Researcher: What surface does the binder cover on this target, the type IV Mrr restriction endonuclease domain protein from Halolamina?

Modeller: Mainly two helices, with nonpolar side chains in the middle and glutamates around the edge. All structures and binding outcomes here are computed predictions, not measurements.

Researcher: The target sequence is: MKTNINGRFAHLDPDEFTRLVAQTWRAYGWEVVDAAPAECPDGIGDVTAPIDDGSALLVRSARPRVVLTVPGESQLSAATLLAVLSEVETPSDLLVAAAAGYETGALSVADAYGVELVEPSAIQRLRESTTAGKRPEA

The starting minibinder, of 66 residues, is: SPELREIIRRLRDTKSRFDDPLPREVTQGGIDHAEDVLAHPSGRTPRRIRFLYSFLARMQAELAAQ

Modelled complex:
Amino acid sequence: MKTNINGRFAHLDPDEFTRLVAQTWRAYGWEVVDAAPAECPDGIGDVTAPIDDGSALLVRSARPRVVLTVPGESQLSAATLLAVLSEVETPSDLLVAAAAGYETGALSVADAYGVELVEPSAIQRLRESTTAGKRPEA
Amino acid sequence: SPELREIIRRLRDTKSRFDDPLPREVTQGGIDHAEDVLAHPSGRTPRRIRFLYSFLARMQAELAAQ
């Protein structure tokens, strides 16, 4: 395997990756929809603007969360994550799911600002867990 | 934008004073973001400028703790 291809989801079409991420949360019983501004936590701006073909998903709950999907073959950089964070007043309301994972600088930024990064391996483990123990209805 | 050019200047100075590669990489990320904001005037919002000042302050505090 070439070292510059890091995630098993990096080759997915952007819409396919977004659906996969949404399905992961839905399989655990969460209601997930495309993020409409009126339903987003206060202080979440246009988090998709720095991301080519990214999507914002709203995980509906008593304390809603936004999941930003980052498709493609490139690891998320510190620069791109900082650009995303410039649109967010409360980083704990945001999760990021990058198909190719994260550069070391992005991990450091996420730790400093308190934004959660979802590893591709975590998505895969969650999908394997739900497939093994629960059958999807549709 | 004289504000953005000053922020970039200060970030470059701050980056040059770190000994460790990780904070240098993070500071460079902020420089890259600031240069992108400078290059695209339609994206120069007060929120983005405030964020960059806050980021500069964070990196300067980290440098002082070095």

Modeller: Its second and third helices face the target. Each trial makes one mutation in the parent, the best binder so far, and is compared with that parent.

Researcher: Would Ser54→Asp strengthen the binder's grip?

Modeller: Yes, it is predicted to strengthen binding, and it is carried forward. In the third helix, the serine has no steady target contact, while the aspartate just grazes target Tyr113. Binder Val26 also gains contact with target Gly105, and binder Arg47 with target Glu89, so the benefit may be indirect.

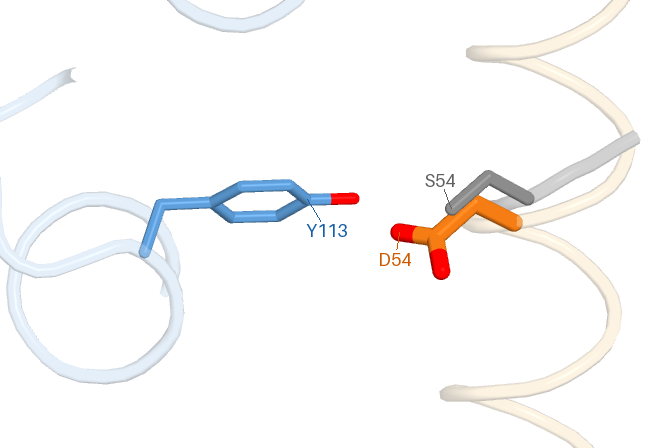
Ser54→Asp beside target Tyr113, with the old side chain gray, the new one orange and target residues blue. The close-ups each come from a single predicted structure, whose polar contacts are dashed; the text goes by what most predictions agree on, which may be fewer bonds.

Researcher: Is Arg58→Tyr deleterious to binding?

Modeller: Yes, severely so in the prediction. This third-helix arginine hydrogen-bonds to the backbone of target Ala112 and lies against Tyr113. Tyrosine touches Ala112 but keeps neither interaction, probably because a rigid ring cannot follow arginine's flexible path.

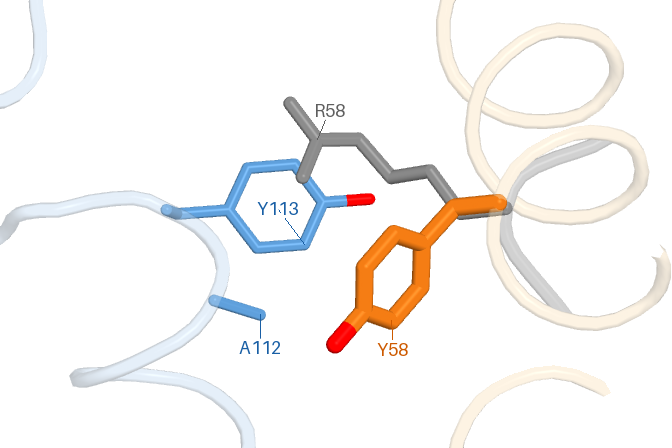
Arg58→Tyr with target Ala112 and Tyr113.

Researcher: Does the binder attach better after Arg58→Gly?

Modeller: No, it is predicted to attach far less well. Glycine makes no steady target contact and also tends to destabilize helices. Both replacements lose the hydrogen bond and the Tyr113 packing, suggesting that these matter.

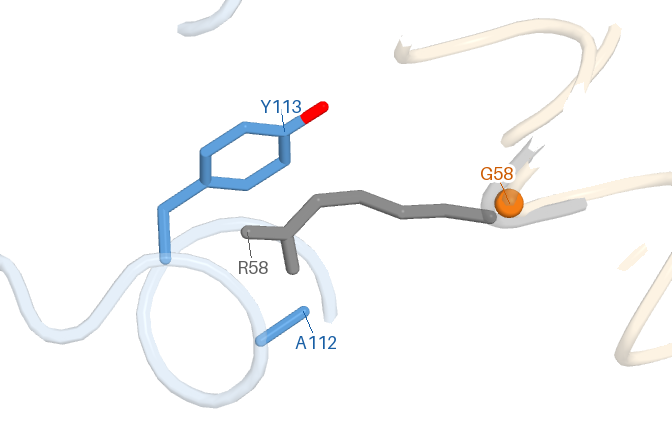
Arg58→Gly with target Ala112 and Tyr113.

Researcher: Would Val26→Gln tighten the grip?

Modeller: No, the modelled grip weakens. From the second helix, valine rests on target Gly105 and Val109. Glutamine touches Ser108 and Val109 instead, and binder Glu25 also loses its packing on Gly105. Despite gains elsewhere, a longer, polar side chain seems to suit this close nonpolar contact poorly.

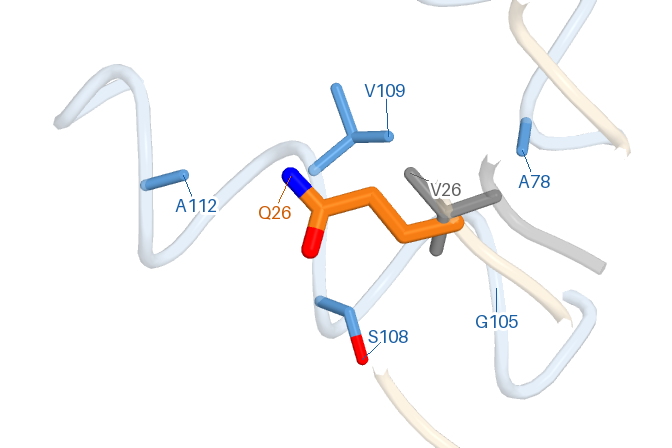
Val26→Gln with target Gly105, Ser108 and Val109 among the residues drawn.

Researcher: Does Phe51→Trp harm binding?

Modeller: Yes, the predicted harm is large. The phenylalanine, in the third helix, nestles among target Leu82, Leu85, Ser86 and Tyr113. Tryptophan keeps these neighbours and adds a hydrogen bond to the Leu85 backbone, though binder Arg47 loses a salt bridge to target Glu89. The larger ring may fit awkwardly.

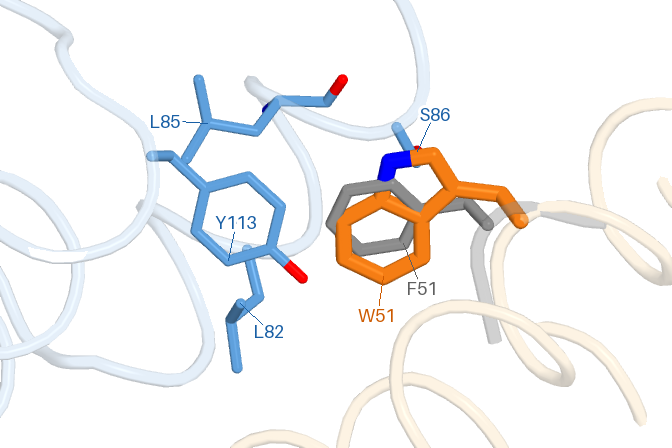
Phe51→Trp among target Leu82, Leu85, Ser86 and Tyr113.

Researcher: Is attachment better with Gly29→Ala?

Modeller: No, it is predicted to be much poorer. This second-helix glycine skims target Ala78, Ala79 and Leu82. The alanine variant cannot be placed reliably, so its contacts are unknown, but even a methyl group may be too much here.

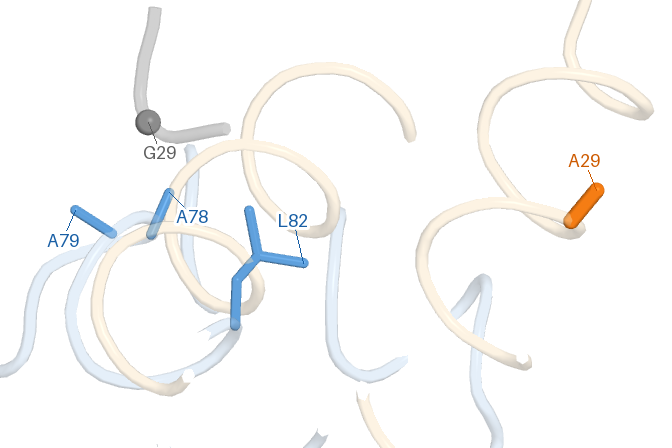
Gly29→Ala laid onto the parent's pose, with target Ala78, Ala79 and Leu82.

Researcher: Would Phe51→Leu strengthen the hold?

Modeller: No, the computed hold is far weaker. Leucine reaches the same target residues as phenylalanine, but binder Leu22 loses target Ser108 and binder Val26 loses target Val109. New contacts, including a hydrogen bond from binder Asp54 to target Tyr113, hint that the binder shifts around the smaller side chain.

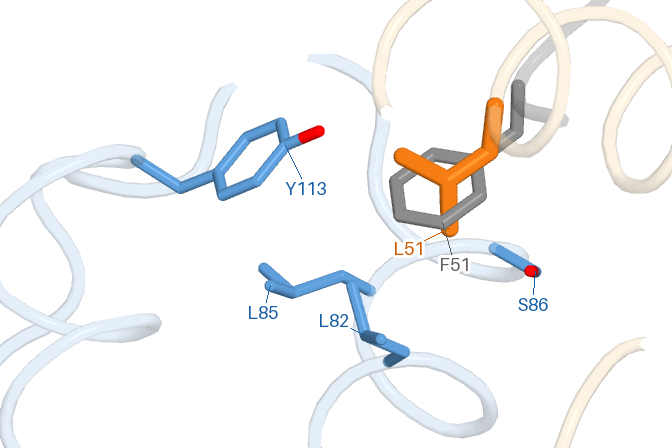
Phe51→Leu among target Leu82, Leu85, Ser86 and Tyr113.

Researcher: Is Phe51→Met deleterious?

Modeller: Yes, strongly, by prediction. Methionine keeps the same target neighbours, with the same gains and losses elsewhere as leucine. Taken with tryptophan, this suggests the site needs phenylalanine's particular size and flat shape, beyond being hydrophobic.

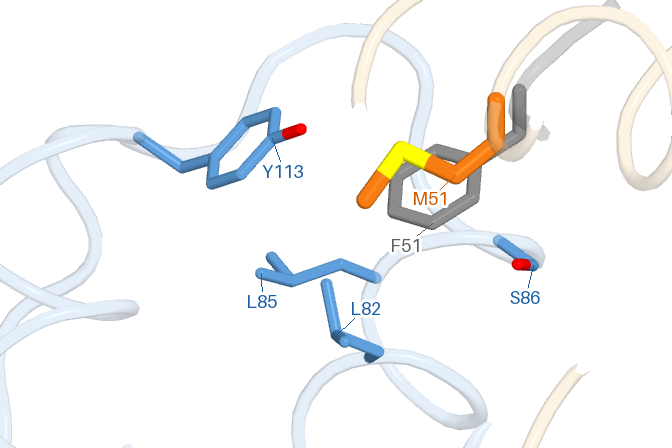
Phe51→Met among target Leu82, Leu85, Ser86 and Tyr113.

Researcher: After Phe55→Arg, does the binder attach better?

Modeller: No, it is expected to attach far less well. One helical turn from binder Phe51, this ring covers target Leu82. Arginine still touches Leu82 and adds packing and a hydrogen bond with Tyr113, but these probably cannot repay putting a charge against a nonpolar patch.

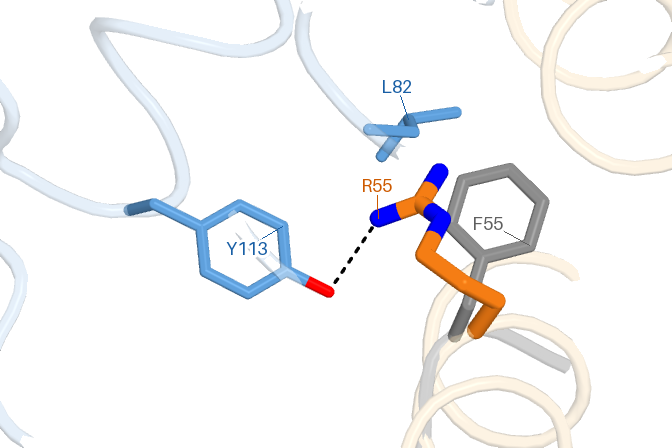
Phe55→Arg with target Leu82 and Tyr113.

Researcher: Would Gly29→Phe improve the grip?

Modeller: No, the predicted grip is much weaker. As with alanine, no dependable bound arrangement emerges. A ring presumably has no room where glycine brushes the target helix.

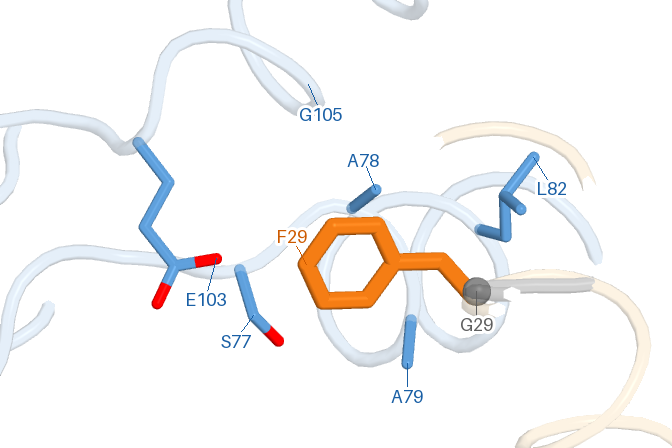
Gly29→Phe laid onto the parent's pose, with target Ala78, Ala79 and Leu82 among the residues drawn.

Researcher: Is Glu25→Gln detrimental?

Modeller: No, it is predicted to be neutral, so the parent stays. This second-helix glutamate packs against target Gly105 and hydrogen-bonds to its backbone, but sits near the similarly charged Glu103. Glutamine removes that repulsion yet only brushes Gly105, so gain and loss may cancel.

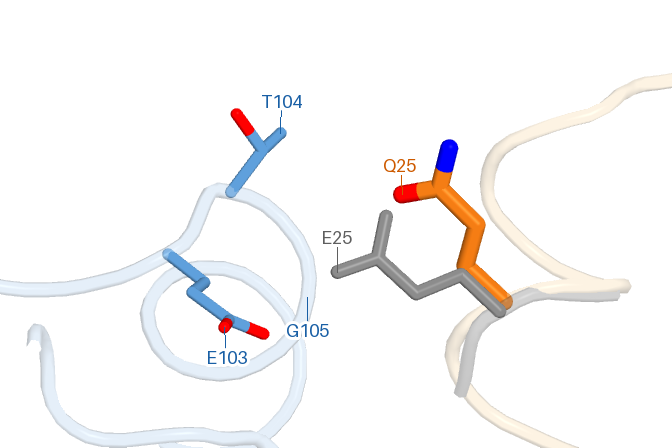
Glu25→Gln with target Glu103, Thr104 and Gly105.

Researcher: Does Gln60→Glu make the binder attach better?

Modeller: Yes, it attaches better in the prediction and becomes the parent. Neither side chain at this third-helix position steadily touches the target. Elsewhere, binder Arg44 gains a salt bridge to target Glu87, and binder Phe55 meets target Tyr113. The contacts do not explain how the mutation brings this about.

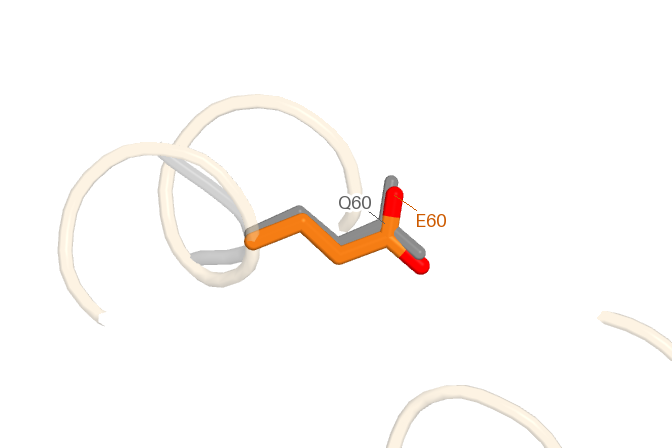
Gln60→Glu, with no target residue near enough to draw.

Researcher: Would Gly29→Val strengthen binding?

Modeller: No, it greatly weakens predicted binding. Valine presses on target Ala78, Ala79 and Leu82, which glycine only skims, while binder Glu25 and Val26 both lose target Gly105. A side chain here seems to wedge the second helix away, which would fit the alanine and phenylalanine results too.

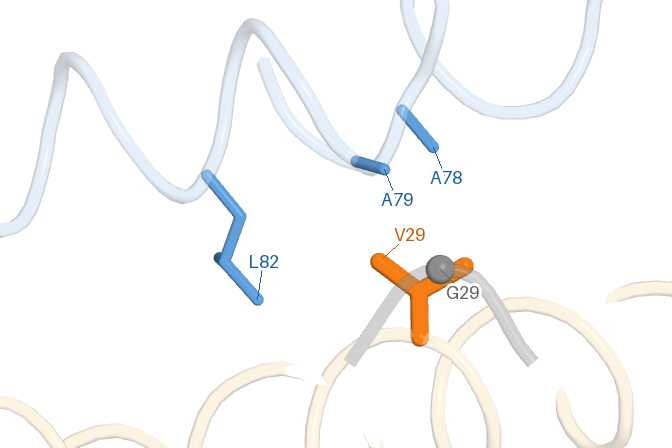
Gly29→Val against target Ala78, Ala79 and Leu82.

Researcher: Is His33→Phe deleterious?

Modeller: No, it is predicted to be advantageous, and the parent takes it on. In the second helix, histidine contacts only target Ala83, whereas phenylalanine spans Leu82, Ala83 and Ser86. The broader nonpolar cover probably outweighs the loss of binder Arg47's salt bridge to target Glu89.

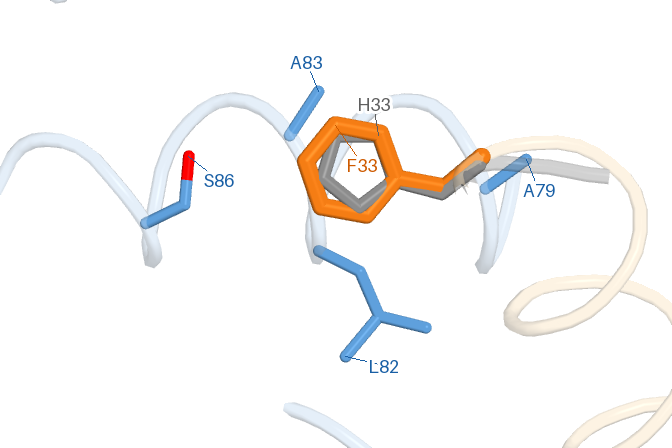
His33→Phe with target Ala79, Leu82, Ala83 and Ser86.

Researcher: Does the binder attach better with Phe33→Leu?

Modeller: No, modelled attachment is poorer. Leucine keeps target Leu82 and Ala83 but, like histidine, misses Ser86. The reach of the phenyl ring appears to count.

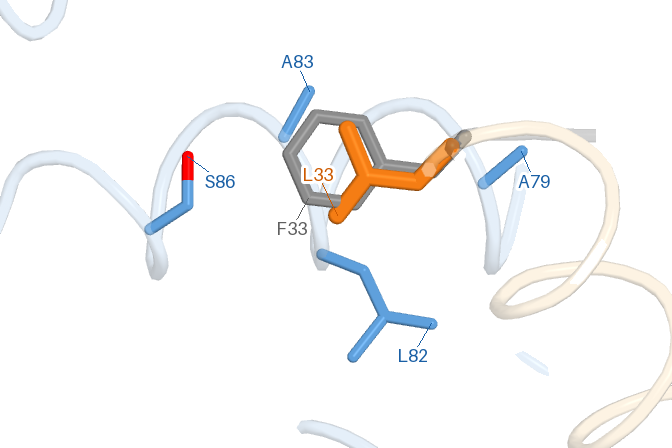
Phe33→Leu with target Ala79, Leu82, Ala83 and Ser86.

Researcher: Would Arg48→Tyr firm up the grip?

Modeller: No, predicted binding stays roughly where it is, and the parent is kept. This third-helix arginine forms a salt bridge with target Glu87. Tyrosine hydrogen-bonds to Glu87 and rests against it and Ser86, while binder Arg47 regains its bridge to target Glu89. It looks like an even trade.

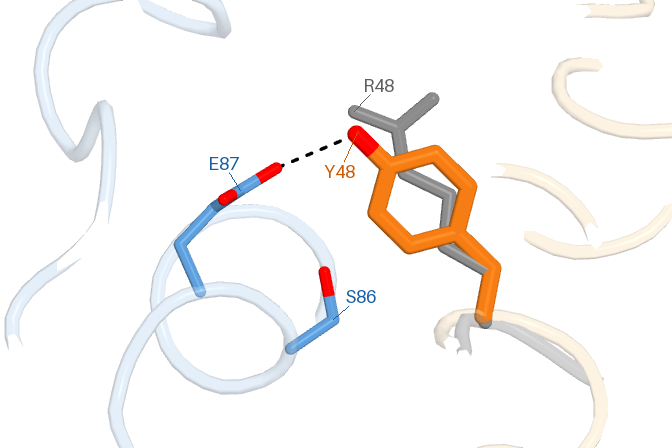
Arg48→Tyr with target Ser86 and Glu87.

Researcher: Does Val26→Pro hurt binding?

Modeller: Yes, badly, according to the prediction. Valine sits on target Gly105 and Val109, whereas the proline variant has no trustworthy placement. Proline lacks a backbone amide hydrogen and may distort the second helix.

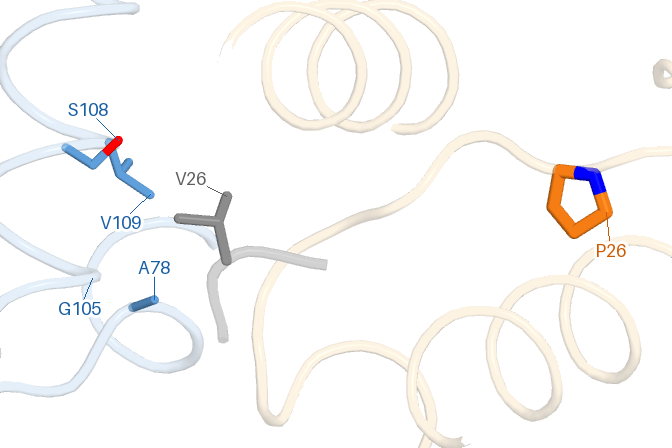
Val26→Pro laid onto the parent's pose, with target Ala78, Gly105, Ser108 and Val109.

Researcher: Is attachment improved by Arg44→Ala?

Modeller: No, it is predicted to be about as before, so the arginine stays. Early in the third helix, it lies against target Glu87 and forms a salt bridge, both lost with alanine. Binder Arg48 still pairs with Glu87, and Arg47 picks up target Glu89, perhaps compensating.

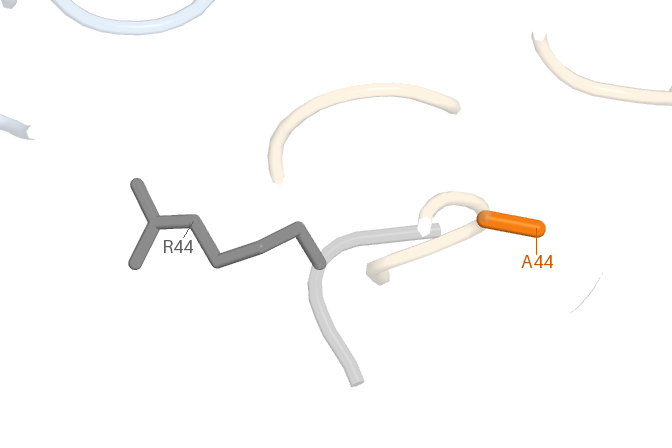
Arg44→Ala with the parent laid onto the new pose and no target residue near enough to draw.

Researcher: Would Asp54→Glu strengthen the grip?

Modeller: No, computed binding is about the same, and the mutation is not kept. Glutamate retains the charge but loses aspartate's faint contact with target Tyr113, which suggests that contact contributes little.

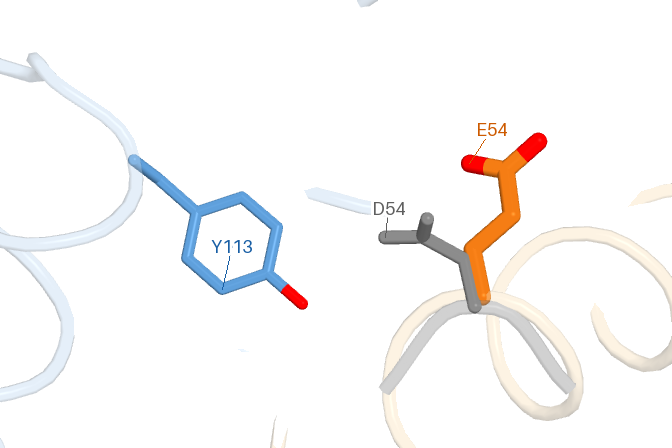
Asp54→Glu beside target Tyr113.

Researcher: Which design is best overall?

Modeller: The one carrying Ser54→Asp, Gln60→Glu and His33→Phe. It is predicted to bind far better than the starting design, with a confidently modelled interface. Its sequence is: SPELREIIRRLRDTKSRFDDPLPREVTQGGIDFAEDVLAHPSGRTPRRIRFLYDFLARMEAELAAQ

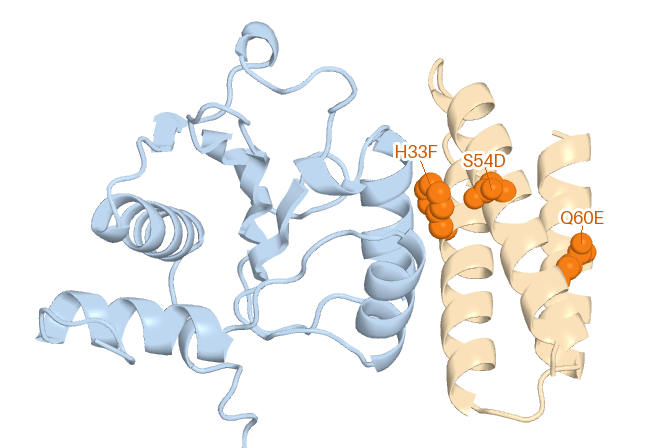
The final complex, with the target pale blue, the binder pale orange and side chains that differ from the start as orange spheres.

Researcher: What does this target want from a binder?

Modeller: The predictions favor a closely fitted aromatic centre, with binder Phe33, Phe51 and Phe55 gathered around target Leu82 and Phe51 extending to Leu85, Ser86 and Tyr113. In the second helix, they favor glycine at 29, where the chains pass close, and compact, nonpolar valine at 26, against target Gly105 and Val109. Binder Arg58 appears to secure one edge through the target's Ala112 backbone and Tyr113.

The polar rim is more forgiving. Binder arginines face target Glu87, but Arg44 or Arg48 can each be replaced as tried with little predicted change, as can Glu25. Acidic residues at binder positions 54 and 60 are favored, for reasons that remain unclear.

The predictions argue against adding a side chain at 29, resizing the ring at 51, placing a charge at 55, putting glutamine or proline at 26, and giving up Arg58. An extra hydrogen bond does not appear to make up for a poor fit at the centre.